Mutations in a nanobody designed against a DUF7660 domain-containing protein

The target is a DUF7660 domain-containing protein from Polycladospora coralii: MKLQEMVTSIQTKADFVAFVEALEDHLETDPKAWKHTSLDDYIEAIGDWVEDMEDTLPQEPTWQIVAKMLLAASQYE

The starting nanobody binder, numbered sequentially like the target, is: EVQLLESGGGLVQPGGSLRLSCAASGRTISDLSMAWFRQAPGKERELVSEITRGGSINYADSVKGRFTISRDNSKNTLYLQMNSLKPEDTAVYYCNARAAEEFGSTRYWGQGTLVTVSS

Modelled complex:
């Protein structure tokens, strides 16, 4: 199952934990697919993406939104 | 859907100044993170400066204090003021826009404008 499909299916905390495990596996197996492999750059991308998405994101996070943030940051250069 | 057109490049002597412009169409630049990149012959494209959608500004160490990025939302145009130019600044300069997407980003590139710093 693609990581994006996993994100859109997240409803519970357990769904989120399973997603994070899959995200870690993806970084280990295909690091070249990630735009950021240093922790500093990845953390910065998280904040930048959330800010730039503005009103597209709701005011209150959900487990799905947090997962979306983590996946998007891997590609937000 | 976003088109970027650079202008203002040319030949200039060391110590001189140039102002690059990047006219954007298709989207309002206030909704985008904007940047200048450059590529010298035989080298990889490198970030020169960035202004994020929220207004944060970053510069490469090699240009700090000499280059100034700015934007004019009313003209939908990004600028790079380049002062105290050095031969090492010789490169094709590219305008870049980044749009946030649900699972990442889309980047748009201009065709580039050549800056040559030579006596």
């Amino acid at each position: 199952m693609k990581l994006q499909e996993m994100v859109t299916s997240i409803q519970t905390k357990a769904d989120f934990v399973a997603f994070v495990e899959a995200l870690e596996d993806h970084l280990e197996t295909d690091p070249k697919a990630w735009k950021h492999t240093s922790l500093d750059d990845y953390i910065e991308a998280i904040g930048d993406w959330v800010e730039d998405m503005e009103d597209t994101l709701p005011q209150e996070p959900t487990w799905q939104i947090v997962a979306k943030m983590l996946l998007a940051a891997s590609q937000y250069e | 859907e976003v088109q970027l057109l650079e202008s203002g490049g040319g030949l200039v002597q060391p110590g001189g100044s140039l102002r690059l412009s990047c006219a954007a169409s298709g989207r309002t630049i206030s909704d985008l993170s904007m940047a200048w990149f450059r590529q010298a012959p035989g080298k990889e494209r490198e970030l020169v400066s960035e202004i994020t959608r929220g207004g944060s500004i970053n510069y490469a160490d090699s240009v700090k204090g000499r280059f100034t990025i700015s934007r004019d939302n009313s003209k939908n145009t990004l600028y790079l003021q380049m002062n105290s130019l050095k031969p090492e600044d010789t490169a094709v300069y590219y305008c870049n826009a980044r749009a946030a997407e649900e699972f990442g980003s889309t980047r748009y590139w201009g065709q580039g404008t050549l800056v040559t710093v030579s006596s």

All structures and changes in binding described here are computed predictions, not measurements.

The first variant carries E101Q in the binder's CDR3, where E101 hydrogen-bonds through its backbone to target W49. The binder with E101Q is a predicted hit comparable to the running best, the starting design, which is kept. Q101 retains the bond, although binder A100 loses contact with target Y76. A backbone bond plausibly has little need of the side chain's charge.

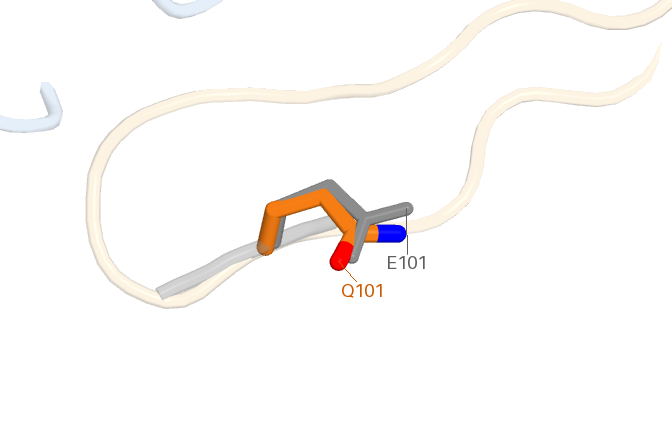
E101Q, with no target residue close enough to draw; close-ups show old side chains in gray, new ones in orange and target residues in blue. Here and below, any dashes link polar atoms that lie close in one sampled model; only those that persist from model to model count as bonds in the text.

The next variant combines R53N in CDR2 with G104M in CDR3. R53 lies against target D52 and E54, hydrogen-bonding to the backbone of D52 and forming a salt bridge with E54, while G104 grazes target W49, A72, Q75 and Y76. Predicted affinity following these mutations turns out lower. The variant cannot be placed reliably on the target. Losing the salt bridge or crowding the space around the glycine could each be responsible.

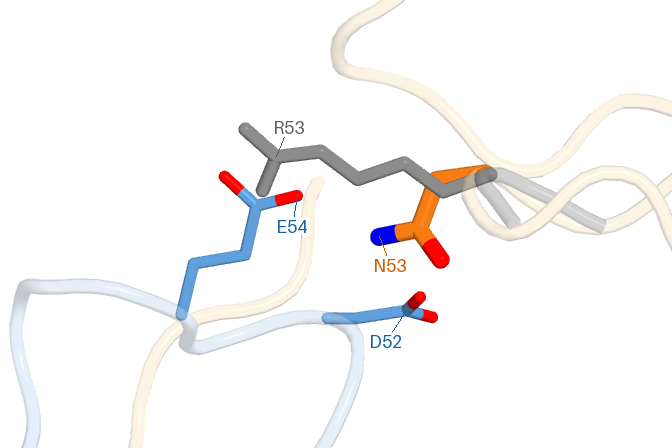
R53N, with the variant laid onto the earlier design's pose, beside target D52 and E54.

R98Y replaces a CDR3 arginine that forms a salt bridge with target D52, rests against Y76 and E77, and hydrogen-bonds to Y76 and the backbone of E77. Modelled binding after R98Y is worse than that of the running best. No dependable binding geometry emerges. Tyrosine can still offer a hydrogen bond but has no positive charge, which this acidic surface probably favors.

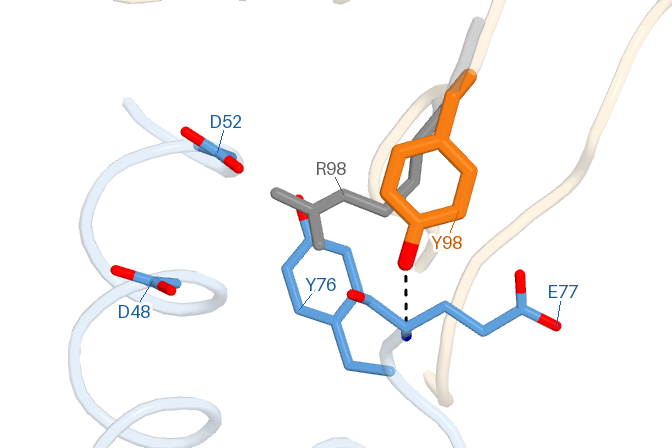
R98Y, with target D48, D52, Y76 and E77.

A99G, G104P and R107K are made together in CDR3. A99 skims target Y76, G104 lightly meets the same residue and its neighbors, and R107 lies against target E77 and hydrogen-bonds to its backbone. By prediction, the mutations may render the binder far less potent at binding the target than the running best. Its placement is uncertain. Glycine loosens a backbone, proline constrains it, and lysine keeps arginine's charge with fewer hydrogen-bond donors, but these effects cannot be separated.

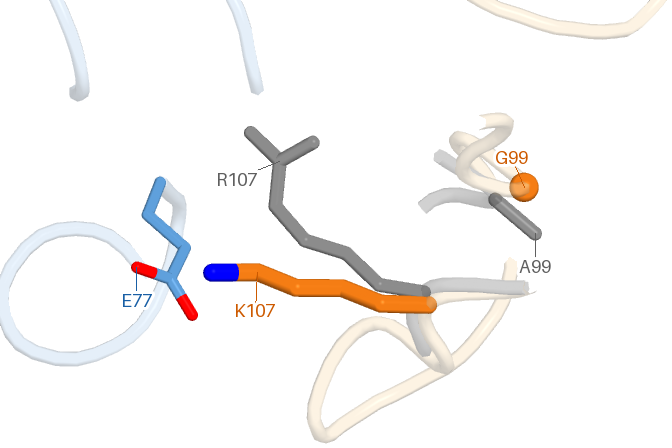
R107K and A99G, with the variant laid onto the earlier design's pose, beside target E77.

R53H is paired with R98Y, replacing the arginines that form salt bridges with target E54 and D52, respectively. The binder with both is a weaker predicted hit than the running best. Again the model finds no trustworthy arrangement. Histidine is shorter and mostly neutral, so it may pair poorly with E54, but R98Y alone already lowers predicted binding and the part played by R53H is unknown.

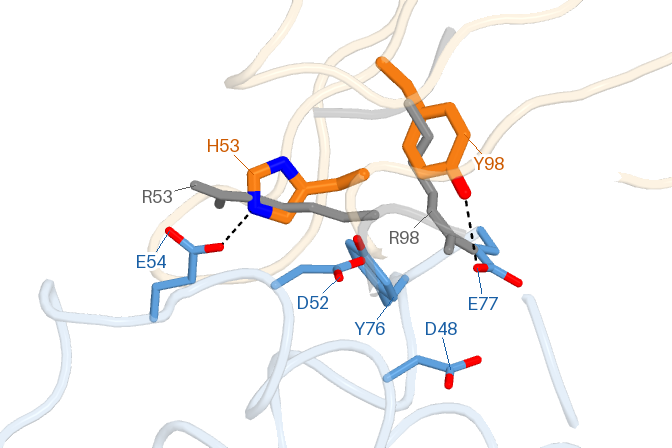
R53H and R98Y, with target D48, D52, E54, Y76 and E77.

T52K and A99K introduce lysines in CDR2 and CDR3. Binder T52 has no steady target contact, and A99 only brushes target Y76. Computed affinity following the pair turns out higher, and this variant becomes the running best. K52 forms salt bridges with target E44 and D48 and lies along D48. K99 remains marginal to Y76, and binder R107 loses its close fit against target E77. A long, positive side chain reaching helical acids is the likeliest explanation, although neither mutation is tested alone.

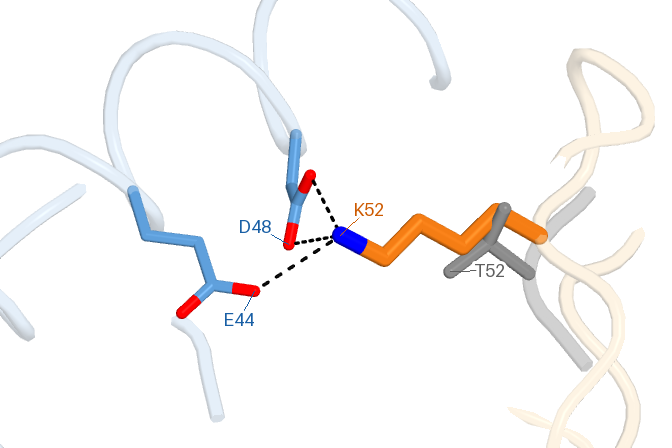
T52K, with target E44 and D48.

G54N adds a side chain in CDR2, where the glycine just reaches target E51. Predicted binding after G54N is on par with that of the running best, which is retained. N54 settles against E51, but this contact, perhaps too exposed to solvent, brings no evident benefit.

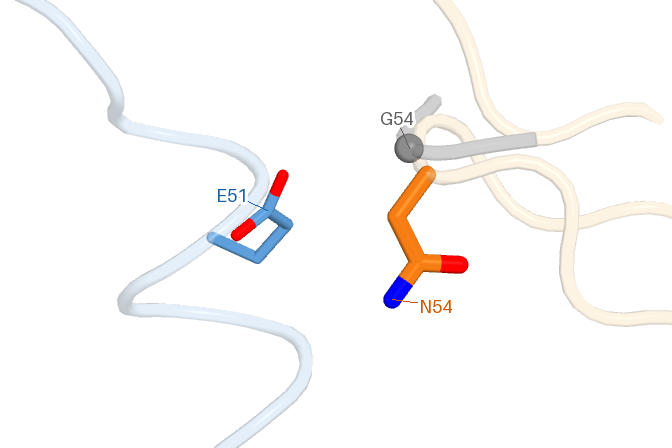
G54N, with target E51.

E101L puts a hydrophobic residue at the position whose backbone bonds to target W49. In the model, E101L may leave the binder about as potent at binding the target as the running best, and it is not adopted. The bond persists, as it does with glutamine, again suggesting that the main chain does the work here.

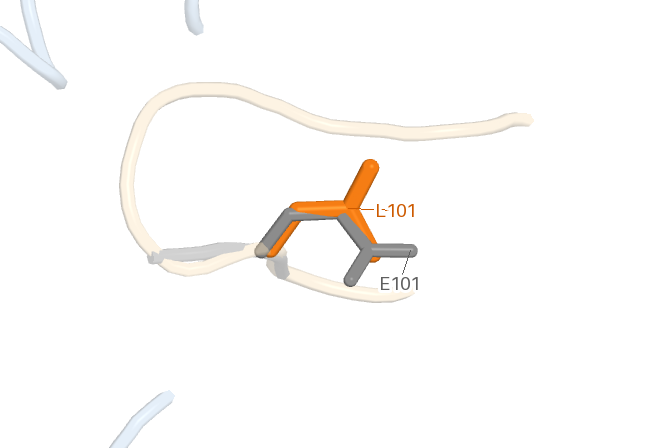
E101L, with no target residue close enough to draw.

L32G removes a CDR1 side chain that has no steady contact with the target. The binder with L32G is a stronger predicted hit and becomes the running best. G32 lightly meets target D52, and binder R53 gains contact with target E51, while binder S33 and R53 lose their hydrogen bonds to D52. These contacts do not explain the gain; glycine may let the loop settle differently.

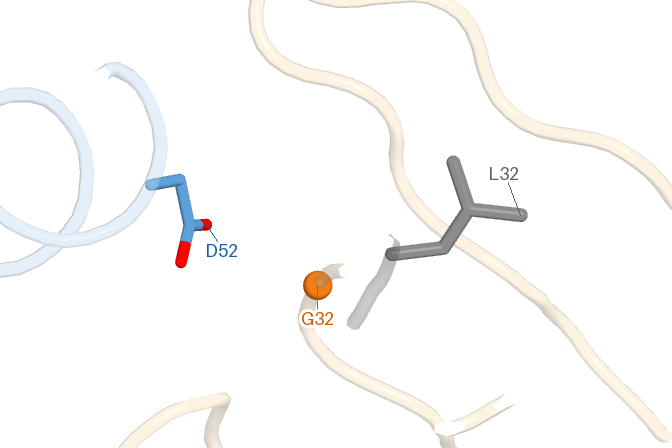
L32G, with target D52.

R107Y replaces the arginine that hydrogen-bonds to the backbone of E77, the last residue of the target sequence. Predicted affinity following R107Y turns out much lower. Y107 rests against E77 without making that bond. The size of the loss suggests that arginine's hydrogen bonding, and perhaps its charge beside this acidic end, matter more than simple contact.

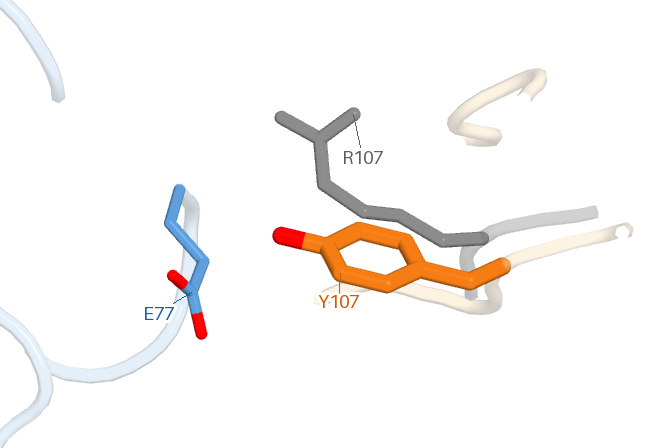
R107Y, with target E77.

S33D, R53Y and E101L are combined. S33 now only grazes target D52, R53 contacts target E51 and forms a salt bridge with E54, and the E101 backbone bonds to target W49. Modelled binding after these mutations is far worse than that of the running best. D33 sits close to the like charge of target D48, and Y53 lies against E51 and E54 with a hydrogen bond to E54 in place of the salt bridge. L101 keeps its bond, and new hydrogen bonds join the binder's A100 backbone to target D52 and binder S105 to the target's E77 backbone. Since E101L made little difference earlier, repulsion at 33, lost charge at 53, or both probably outweigh these additions.

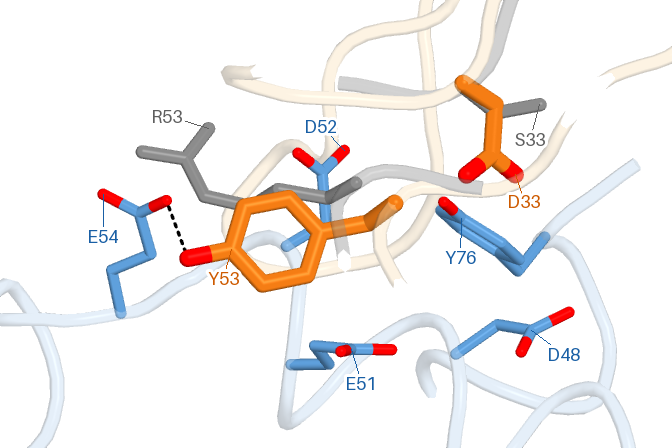
R53Y and S33D, with target D48, E51, D52, E54 and Y76.

R107E reverses the charge of the residue bonded to the backbone of target E77. The prediction is that R107E may render the binder far less potent at binding the target than the running best. The complex has no reliable geometry. Glutamate cannot donate arginine's hydrogen bond and would be expected to repel E77, consistent with the tyrosine result.

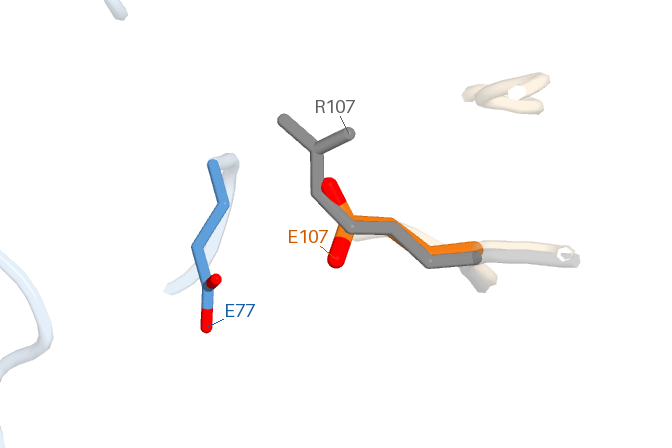
R107E, with target E77.

S30H and D31L in CDR1 are combined with N58K in CDR2. Neither S30 nor D31 contacts the target steadily, and N58 only skims target E44. The binder with these mutations is a stronger predicted hit and takes over as the running best. H30 lies against target D52 and M53 and hydrogen-bonds to T56 and the M53 backbone. K58 forms a salt bridge with E44, L31 makes no steady contact, and binder R98 loses its hydrogen bond to target Y76. The new contacts of H30 and K58 may both help, as may removing an acid at 31, but no variant isolates them.

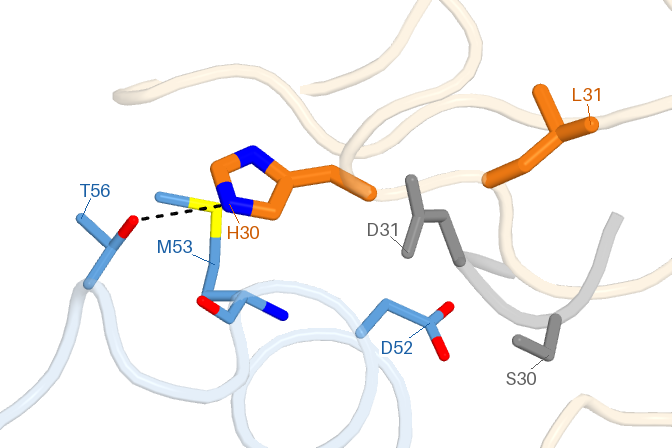
S30H and D31L, with the old binder laid onto the new pose, beside target D52, M53 and T56.

G54N is made again in this background, where G54 still just reaches target E51. Computed affinity following G54N turns out essentially unchanged, and glycine stays. N54 now hydrogen-bonds to E51 as well as touching it. An exposed bond of this kind may merely replace one to water.

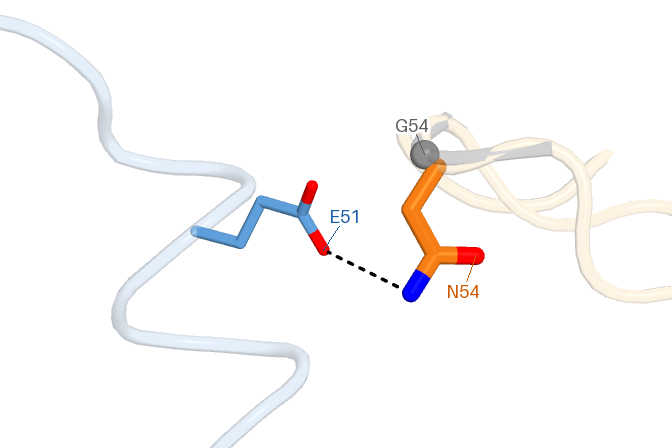
G54N, with target E51.

E101V, F103R and S105H alter CDR3 together. The E101 backbone bonds to target W49, F103 nestles against target Q4, V7, K68 and L71, and S105 rests on target Y76. Predicted binding after these mutations is far worse than that of the running best. The variant's position on the target is unresolved. F103R is a plausible cause, since it brings a charge to hydrophobic V7 and L71 and near positive K68, but the branched valine or bulkier histidine could also disturb the loop.

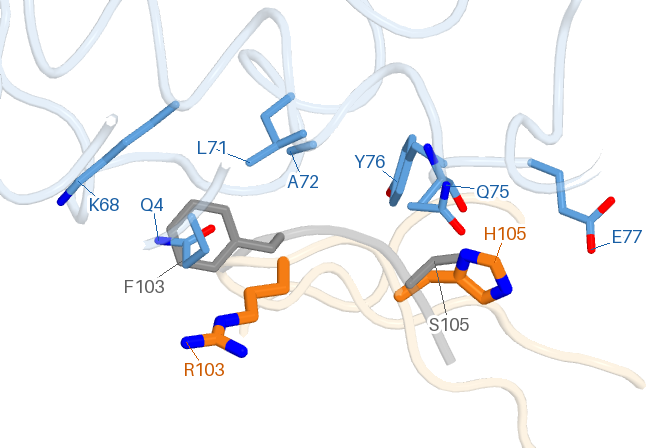
F103R and S105H, with target Q4, K68, L71, A72, Q75, Y76 and E77.

E102D is paired with R107D. E102 lies against target K68 and forms a salt bridge with it, and R107 bonds to the backbone of target E77. As modelled, the pair may render the binder much less potent at binding the target than the running best. The shorter D102 keeps the salt bridge but not the close fit, and D107 has no steady contact. Binder R98 loses a salt bridge that it makes with target D48 in the running best, while binder H30 gains a hydrogen bond to the target's D52 backbone. The other results at 107 point toward R107D, although E102D may contribute.

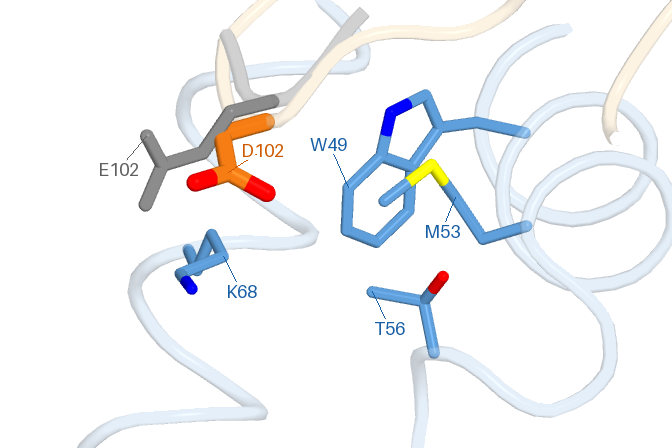
E102D, with target W49, M53, T56 and K68.

The best design overall carries S30H, D31L, L32G, T52K, N58K and A99K. It is predicted to bind far better than the starting design, with moderate confidence in the modelled interface. Its sequence is: EVQLLESGGGLVQPGGSLRLSCAASGRTIHLGSMAWFRQAPGKERELVSEIKRGGSIKYADSVKGRFTISRDNSKNTLYLQMNSLKPEDTAVYYCNARKAEEFGSTRYWGQGTLVTVSS

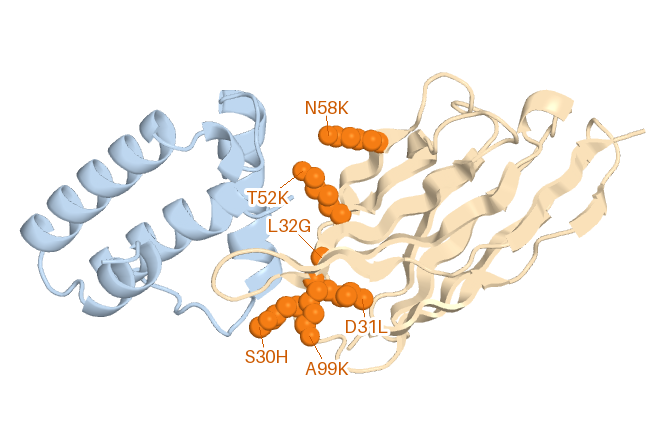
The final complex, with the target in pale blue, the binder in pale orange and the side chains that differ from the start as orange spheres.

The predictions favor a binder that meets this target's acidic surface with long, positive side chains: K52 at target E44 and D48, K58 at E44, R53 at E54, R98 at D48 and alongside Y76 and E77, and R107 at the E77 backbone. The evidence is most direct for the arginines at 98 and 107, where single replacements lower predicted binding. In CDR1, the favored design has glycine at 32 and a hydrogen-bonding histidine at 30, by target M53 and T56. In CDR3, it keeps aromatic F103 against target V7 and L71, acidic E102 at K68, and small A100 and S105 against Y76, though these are not tested singly. Binder position 101 bonds to target W49 through its backbone and tolerates glutamine or leucine, while asparagine at 54 adds no evident benefit. The predictions disfavor tyrosine at 98 or 107 and an acid at 107. Less certainly, since these come only in combinations, they argue against an acid at 33, loss of the charge at 53, arginine at 103, and methionine or proline in place of G104.